Recognition of a CheW-like domain by a minibinder

An arginine just beyond the end of a β-strand marked this site on a bacterial CheW-like domain-containing protein, offering both a positive charge and hydrogen bonds. The starting design, a minibinder of 63 residues, met it with a loop, paired its second strand with the target's strand, and laid its first helix over nearby aliphatic side chains. All structures and binding effects described here were computed, not measured.

Target sequence: MKALLFSLGEELLGIPIEEVRVLVRIKELEHLPRQPKWIKGIIKHREKVYPVVSLSSILVLEEPEKLIGLVPYRDLPFILGIGNILGIFDIELRAERMDLLPSEYMLGIGEHEGKLVLILNIEKLLEKRRLKRLEKISKRK

Starting binder: MKKIILKARIKSAQTAIQIIQLLLDNGADAVKLPAKKGNSIQVTAPNEETYEKYKRIIEERNQ

The two are predicted to dock like this:
């Protein structure tokens, strides 16, 4: 599959390119008081307010040096903050042991330049409770 | 003032992502990937001068 690869610290992660609708520059995030750590802040995109989700906080990985926003192809109430983009590569998923996947938010495991790559399922990345919190934030009055 | 939408088909998805990074580094706030194969891009320029800047970035890499 073709995947957008990026790094969070030493970890290689991927998202299927067909799930990527928009890449956005994150220069300045507006901090929201009293929000959990996995919400980095908010950004205005096309006259709408979107919470930015910290992928590094969700996966318990190092924070990236440069944050780039990924707007999913699906109509989800958030922008995903990802790490240092490496590029788009063809990744062969290792299907021989699909029961070895560490969690349900993974589509599979591949390899890039001798390192393991975790391919993510954006739809399962956040549970319903977290999605509802993000919906409330994106709703302004 | 009218915003100008620039759409381009890019020769490969890898080239498209490289162009997107250049556009973001050169002042674009967002770049859309309208094709699910990742081989096209869409960017909005606030004026004609910025449009010509984005067009040059795209054309120089999409050779």
């Amino acid at each position: 599959m073709k995947a957008l690869l990026f790094s969070l610290g030493e970890e290689l992660l991927g998202i299927p390119i067909e799930e990527v609708r928009v890449l956005v520059r994150i220069k300045e995030l507006e901090h929201l008081p009293r929000q959990p750590k996995w919400i980095k802040g908010i950004i205005k995109h096309r006259e709408k307010v979107y919470p930015v989700v910290s992928l590094s906080s969700i996966l318990v990985l190092e924070e990236p040096e440069k944050l780039i926003g990924l707007v999913p192809y699906r109509d989800l109430p958030f922008i995903l903050g990802i790490g240092n983009i490496l590029g788009i590569f063809d990744i062969e998923l290792r299907a021989e042991r699909m029961d070895l996947l560490p969690s349900e938010y993974m589509l599979g495991i591949g390899e890039h330049e001798g390192k393991l790559v975790l391919i993510l399922n954006i739809e399962k990345l956040l549970e319903k409770r977290r999605l509802k919190r993000l919906e409330k934030i994106s709703k302004r009055k | 003032m009218k915003k100008i939408i620039l759409k381009a088909r890019i020769k490969s998805a890898q080239t498209a992502i490289q162009i997107i990074q250049l556009l973001l580094d050169n002042g674009a706030d967002a770049v859309k990937l309208p094709a699910k194969k990742g081989n096209s891009i869409q960017v909005t320029a606030p004026n004609e001068e910025t449009y010509e800047k984005y067009k040059r970035i795209i054309e120089e890499r999409n050779q």

Each mutant was made from, and compared with, the best design up to that point, called the template. All mutations were in the binder.

Mutant 1. D29G/A30E altered the entry to the second strand. D29 had made a backbone hydrogen bond and a salt bridge with target R25, and A30 had rested on target V24. With these mutations in place, the target was predicted to be engaged far worse than by the template. No reliable binding mode emerged. Loss of the ion pair or crowding by the glutamate could have been responsible.

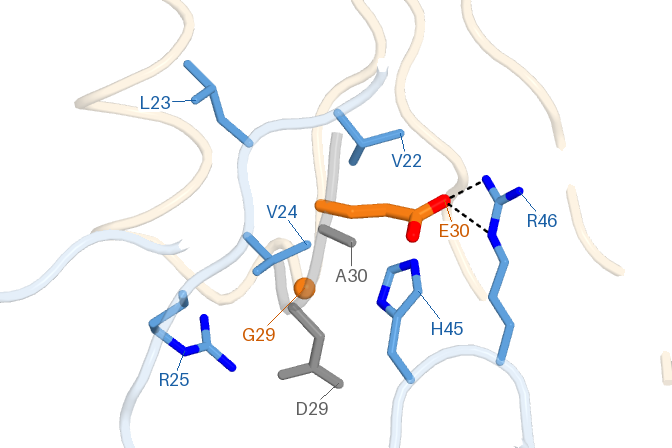
D29G/A30E near target V24, R25 and H45, with old side chains in gray, new ones in orange and target residues in blue. In every panel, a dashed line is a polar contact in that particular model; only those that persist from model to model count as bonds in the text.

Mutant 2. G27S/A30E/K32R changed a loop glycine whose backbone bonded to target R25, and two strand residues lying against target V24 and V22. If tested, this mutant was expected to come out far behind the template. It could not be placed with confidence. A30E, shared with the first mutant, was a suspect, although serine might also have disturbed a turn suited to glycine.

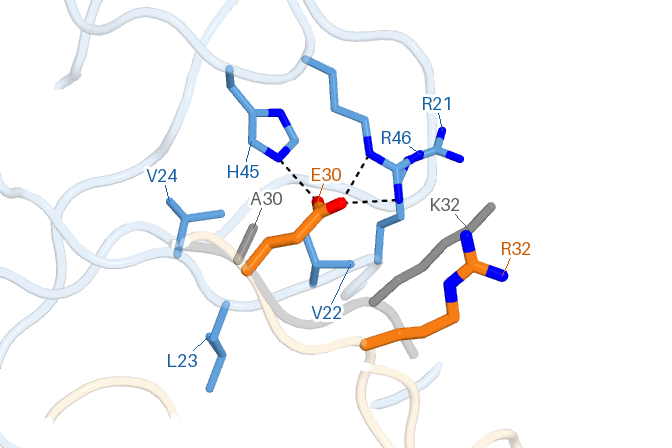
A30E and K32R beside target V22, V24, H45 and R46.

Mutant 3. K32I/L33A replaced the strand lysine on target V22 and the following loop leucine, which touched target L23 and paired its backbone with target R21. The computed effect on binding was strongly unfavorable. The binder shifted: I32 met target I88, A33 only grazed the surface, and binder I17 exchanged target L4 and I88 for L86. The leucine may have helped hold the binder in register.

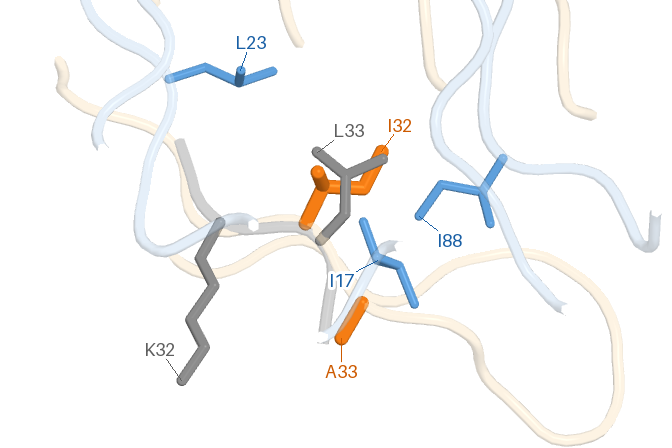
K32I/L33A with target I17, L23 and I88, the old binder laid onto the new pose.

Mutant 4. A13D/K32E/A35R involved a helix alanine on target I88, the lysine on target V22, and a loop alanine with no lasting contact. So edited, the binder was predicted to bind more strongly, and it became the template. D13 formed a salt bridge with target K2 and E32 another with target R46, each keeping its predecessor's packing, while R35 brushed target Y73. The backbones of L33 and P34 gained hydrogen bonds to that tyrosine, although Q14 lost its bond to target I88 and L33 its contact with target L23. Charge complementarity was the likely benefit, but no single mutation could be credited.

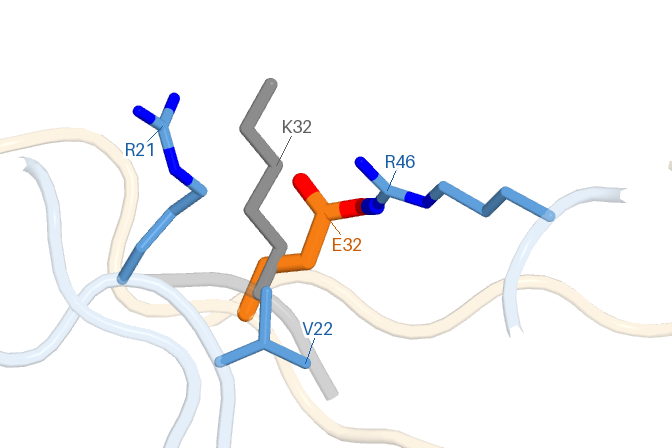
K32E with target R21, V22 and R46.

Mutant 5. A28V/G38E changed two loop residues: A28, whose backbone bonded to target R25, and G38, which lay lightly against target I17 and I88. In the model, the target was engaged worse than by the template. V28 scarcely reached the arginine, E38 found no steady partner, and K36 left target E18 and Y73. New contacts by Q21 and R35 evidently did not compensate. The branched valine may have distorted the loop.

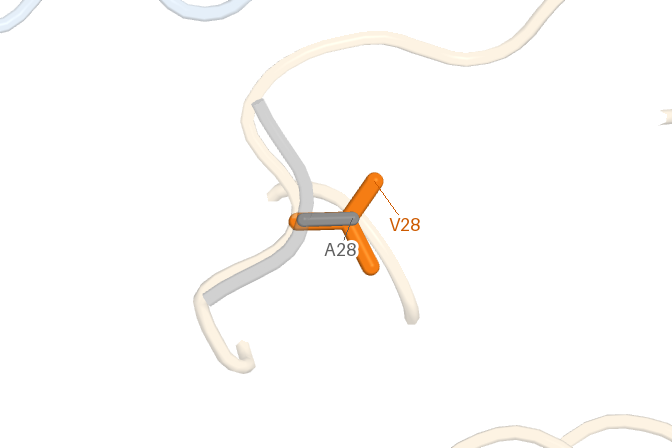
A28V, with no target residue near enough to be drawn.

Mutant 6. A28Y/D29I replaced neighboring loop residues that both hydrogen-bonded to target R25, with D29 also pairing with its charge. The mutant was expected to fall far behind the template, and no dependable complex was obtained. Isoleucine, like glycine earlier, could not supply the salt bridge, and two bulky side chains may also have reshaped the turn.

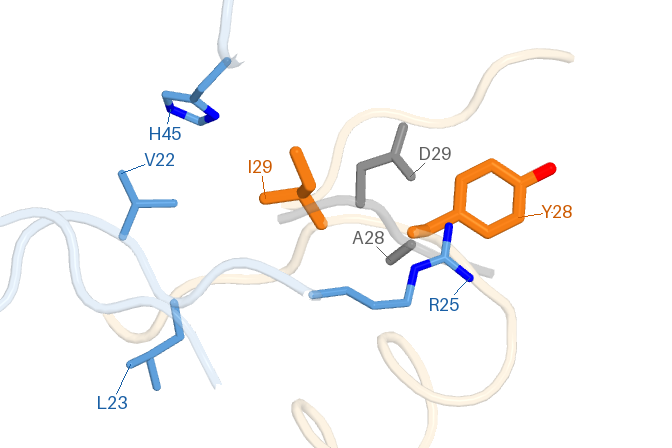
A28Y/D29I laid onto the earlier design's pose, near target L23, R25 and H45.

Mutant 7. L33E/P34E altered the loop after the second strand. L33 had touched target I17 and bonded to the backbone of target R21, and both residues had made backbone hydrogen bonds to target Y73. The predicted effect was strongly unfavorable, and the binder's position became uncertain. A carboxylate was probably a poor substitute for leucine against a nonpolar surface, and removing proline may have loosened the loop.

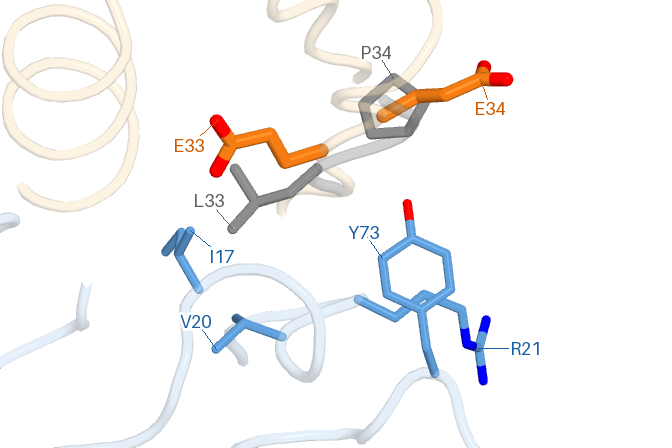
L33E/P34E beside target I17, V20, R21 and Y73.

Mutant 8. Q14T/K36Q changed a helix glutamine that skimmed target residues L86 to F89, and a loop lysine lying on target E18 and Y73. This binder was predicted to bind less strongly than the template. Neither new residue kept a steady contact, and P34 lost its hydrogen bond, although Q21 gained one to target I85 and R35 settled on target Y73. The shorter side chains perhaps lacked reach, and glutamine offered no charge to complement target E18.

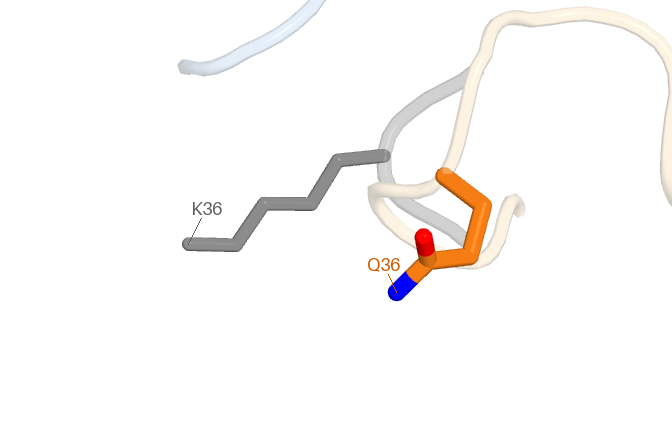
K36Q, the old binder laid onto the new pose, with no target residue close enough to show.

Mutant 9. G27Y/E32S/L33I affected the glycine bonded to target R25, the glutamate paired with target R46, and the leucine against target I17. With these in place, modelled engagement was far worse than with the template. No convincing arrangement was found. Serine could not preserve the salt bridge, but the changes at either end of the strand might have mattered as much.

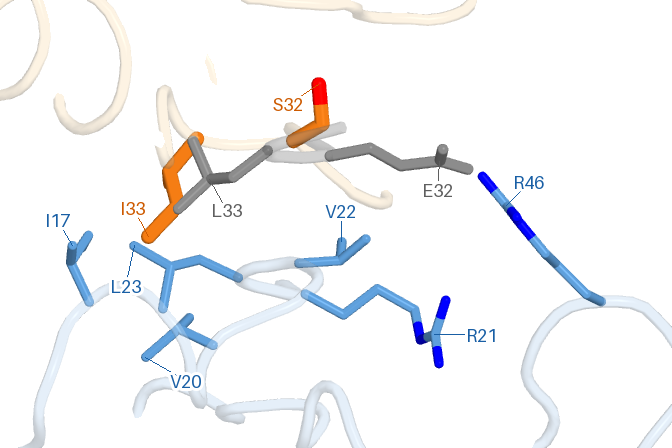
E32S and L33I among target I17, V20, V22 and R46.

Mutant 10. I17E/L33M replaced the helix isoleucine that covered target L4, I85, G87 and I88, together with the same loop leucine. In a test, the mutant was expected to finish far behind the template. Its placement was unresolved. Burying a charge on that nonpolar patch would probably have been costly, though the methionine could not be cleared of blame.

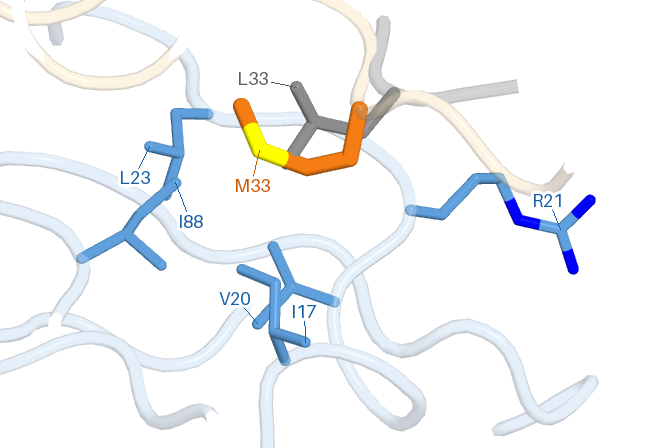
L33M with target I17, V20, L23 and I88.

Mutant 11. A16M/I20T changed two helix residues, of which A16 had no steady contact and I20 lay on target L23. The computed effect on binding was favorable, and both mutations were carried forward. T20 stayed on target L23, while M16 only grazed target I88. Elsewhere, Q14 regained its bond to the backbone of target I88, and Q21 and L24 packed against target I85 and L23, although P34 and K36 lost contacts. A slight reseating of the helix seemed a likelier explanation than either new side chain's own contacts.

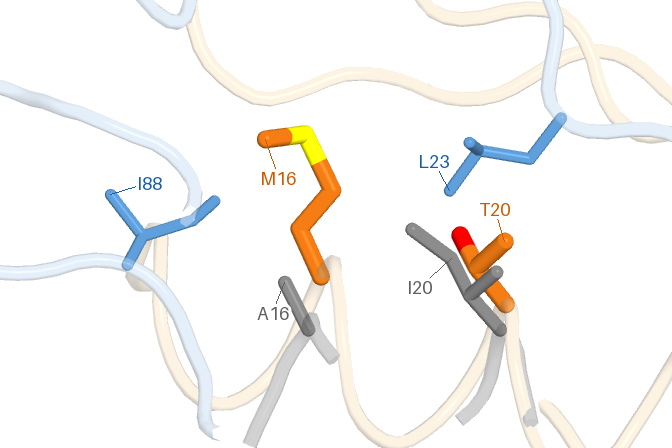
A16M/I20T with target L23 and I88.

Mutant 12. M16F/L24K exchanged the helix methionine near target I88 and the helix leucine resting on target L23 and R25. The edited binder was predicted to bind far less strongly, and it adopted no trustworthy pose. Lysine would have brought a positive charge close to the arginine while weakening a nonpolar contact. The part played by phenylalanine remained unknown.

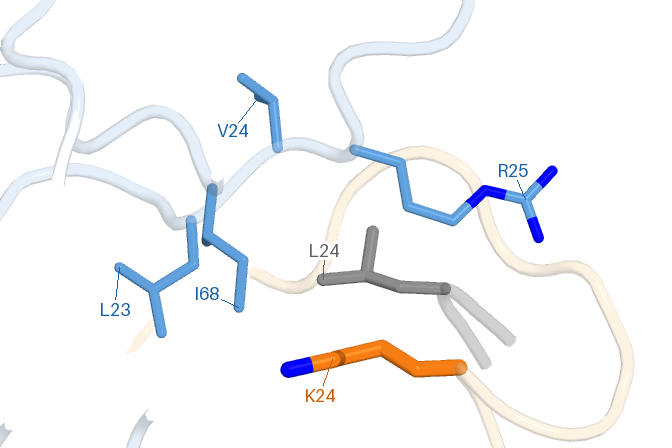
L24K near target L23, V24, R25 and I68.

Mutant 13. I17G/Q21F altered the helix face, where binder I17 met target L4, G87 and I88, and Q21 met target I85. The target was predicted to be engaged far worse than by the template. G17 and F21 made only glancing contacts, T20 came off target L23, and Q14 and L33 lost hydrogen bonds. Glycine probably removed a hydrophobic anchor and destabilized the helix, a loss that the aromatic ring did not repair.

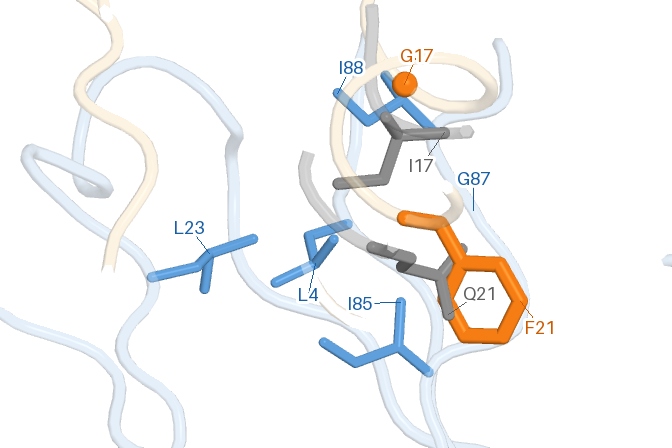
I17G/Q21F facing target L4, L23, I85 and I88.

Mutant 14. M1G/Q21L changed the first residue, which had no steady contact, and the helix glutamine on target I85. This mutant was expected to come out ahead of the template, and it took that role. G1 likewise made no lasting contact, and L21 lay on target I85. Leucine plausibly matched that aliphatic partner better than an amide did, although the two mutations were not separated.

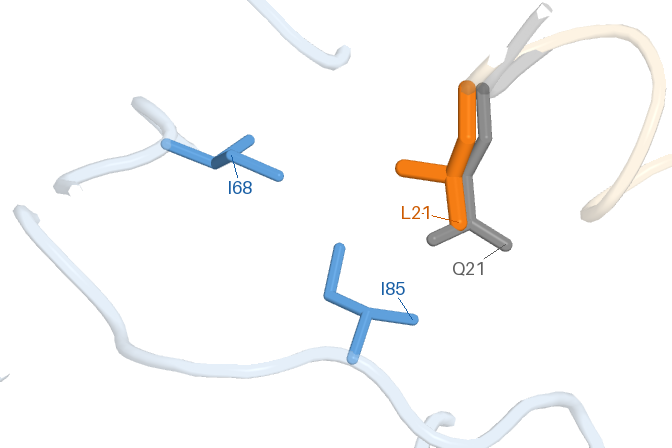
Q21L beside target I68 and I85.

Mutant 15. Q14N/L24D replaced the helix glutamine that lightly touched target G87, I88 and F89, and the leucine on target L23 and R25. The modelled effect was strongly unfavorable, with no well-defined complex. Aspartate might in principle have paired with the arginine, yet mutants with either charge at position 24 had now fared badly, suggesting that nonpolar packing mattered more there.

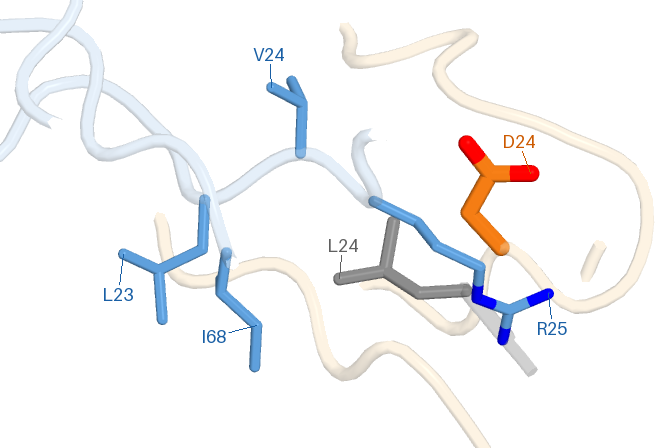
L24D near target L23, R25 and I68.

Mutant 16. G27W/A30I/V31L changed the glycine bonded to target R25, an alanine in slight contact with target V22 to V24 and H45, and a valine whose backbone paired with target L23. This binder was predicted to bind far less strongly than the template, and could not be positioned reliably. The added bulk may have kept the two backbones apart.

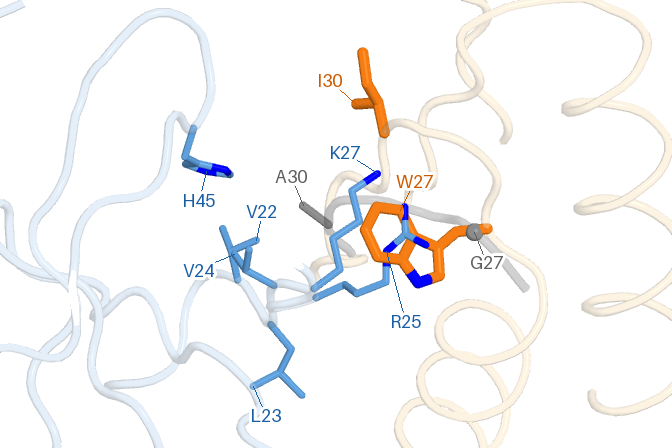
G27W and A30I laid onto the earlier design's pose, near target V24, R25, K27 and H45.

Mutant 17. L24M/V31I/R35E involved the helix leucine on target L23 and R25, the strand valine paired with target L23, and the loop arginine now lying on target Y73. Predicted engagement was worse than with the template. M24 kept its partners and added target V24, and I31 retained the backbone bond. However, E35 barely reached target Y73, which K36 now touched, and L21 left target I85. Weaker packing at position 35 or a displaced helix could have accounted for the decline.

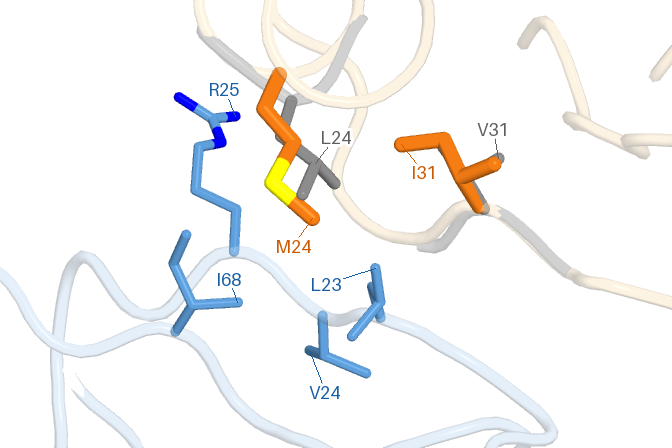
L24M and V31I with target L23, V24, R25 and I68.

The best design was mutant 14, which carried M1G/A13D/A16M/I20T/Q21L/K32E/A35R. It was predicted to bind far better than the starting design, and its interface was modelled with confidence.

Final binder: GKKIILKARIKSDQTMIQITLLLLDNGADAVELPRKKGNSIQVTAPNEETYEKYKRIIEERNQ

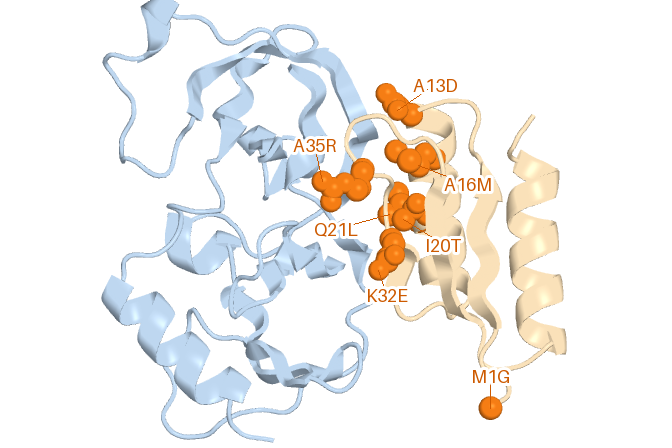
The final complex, with the target in pale blue, the binder in pale orange and side chains that differ from the start as orange spheres.

The predictions favored a helix with an aliphatic face: binder I17 on target L4, G87 and I88, L21 on target I85, and L24 on target L23 and R25, with the smaller T20 accepted against target L23. Beside it, they favored backbone pairing of binder D29, V31 and L33 with target R25, L23 and R21. Small residues at binder positions 27, 28 and 30 appeared to suit that close approach, and leucine at 33 packed against target V20 and L23.

Around this core, the favored design set acidic side chains against the target's basic ones: binder D13 with target K2, D25 with K66, D29 with R25, and E32 with R46. Binder R35 lay on target Y73. The predictions argued against charge at binder positions 17 and 24, removal of the side chain at 17, larger residues at 27, 28 and 30, and replacement of D29 or L33. Because every mutant combined mutations, these preferences for individual positions remained inferences.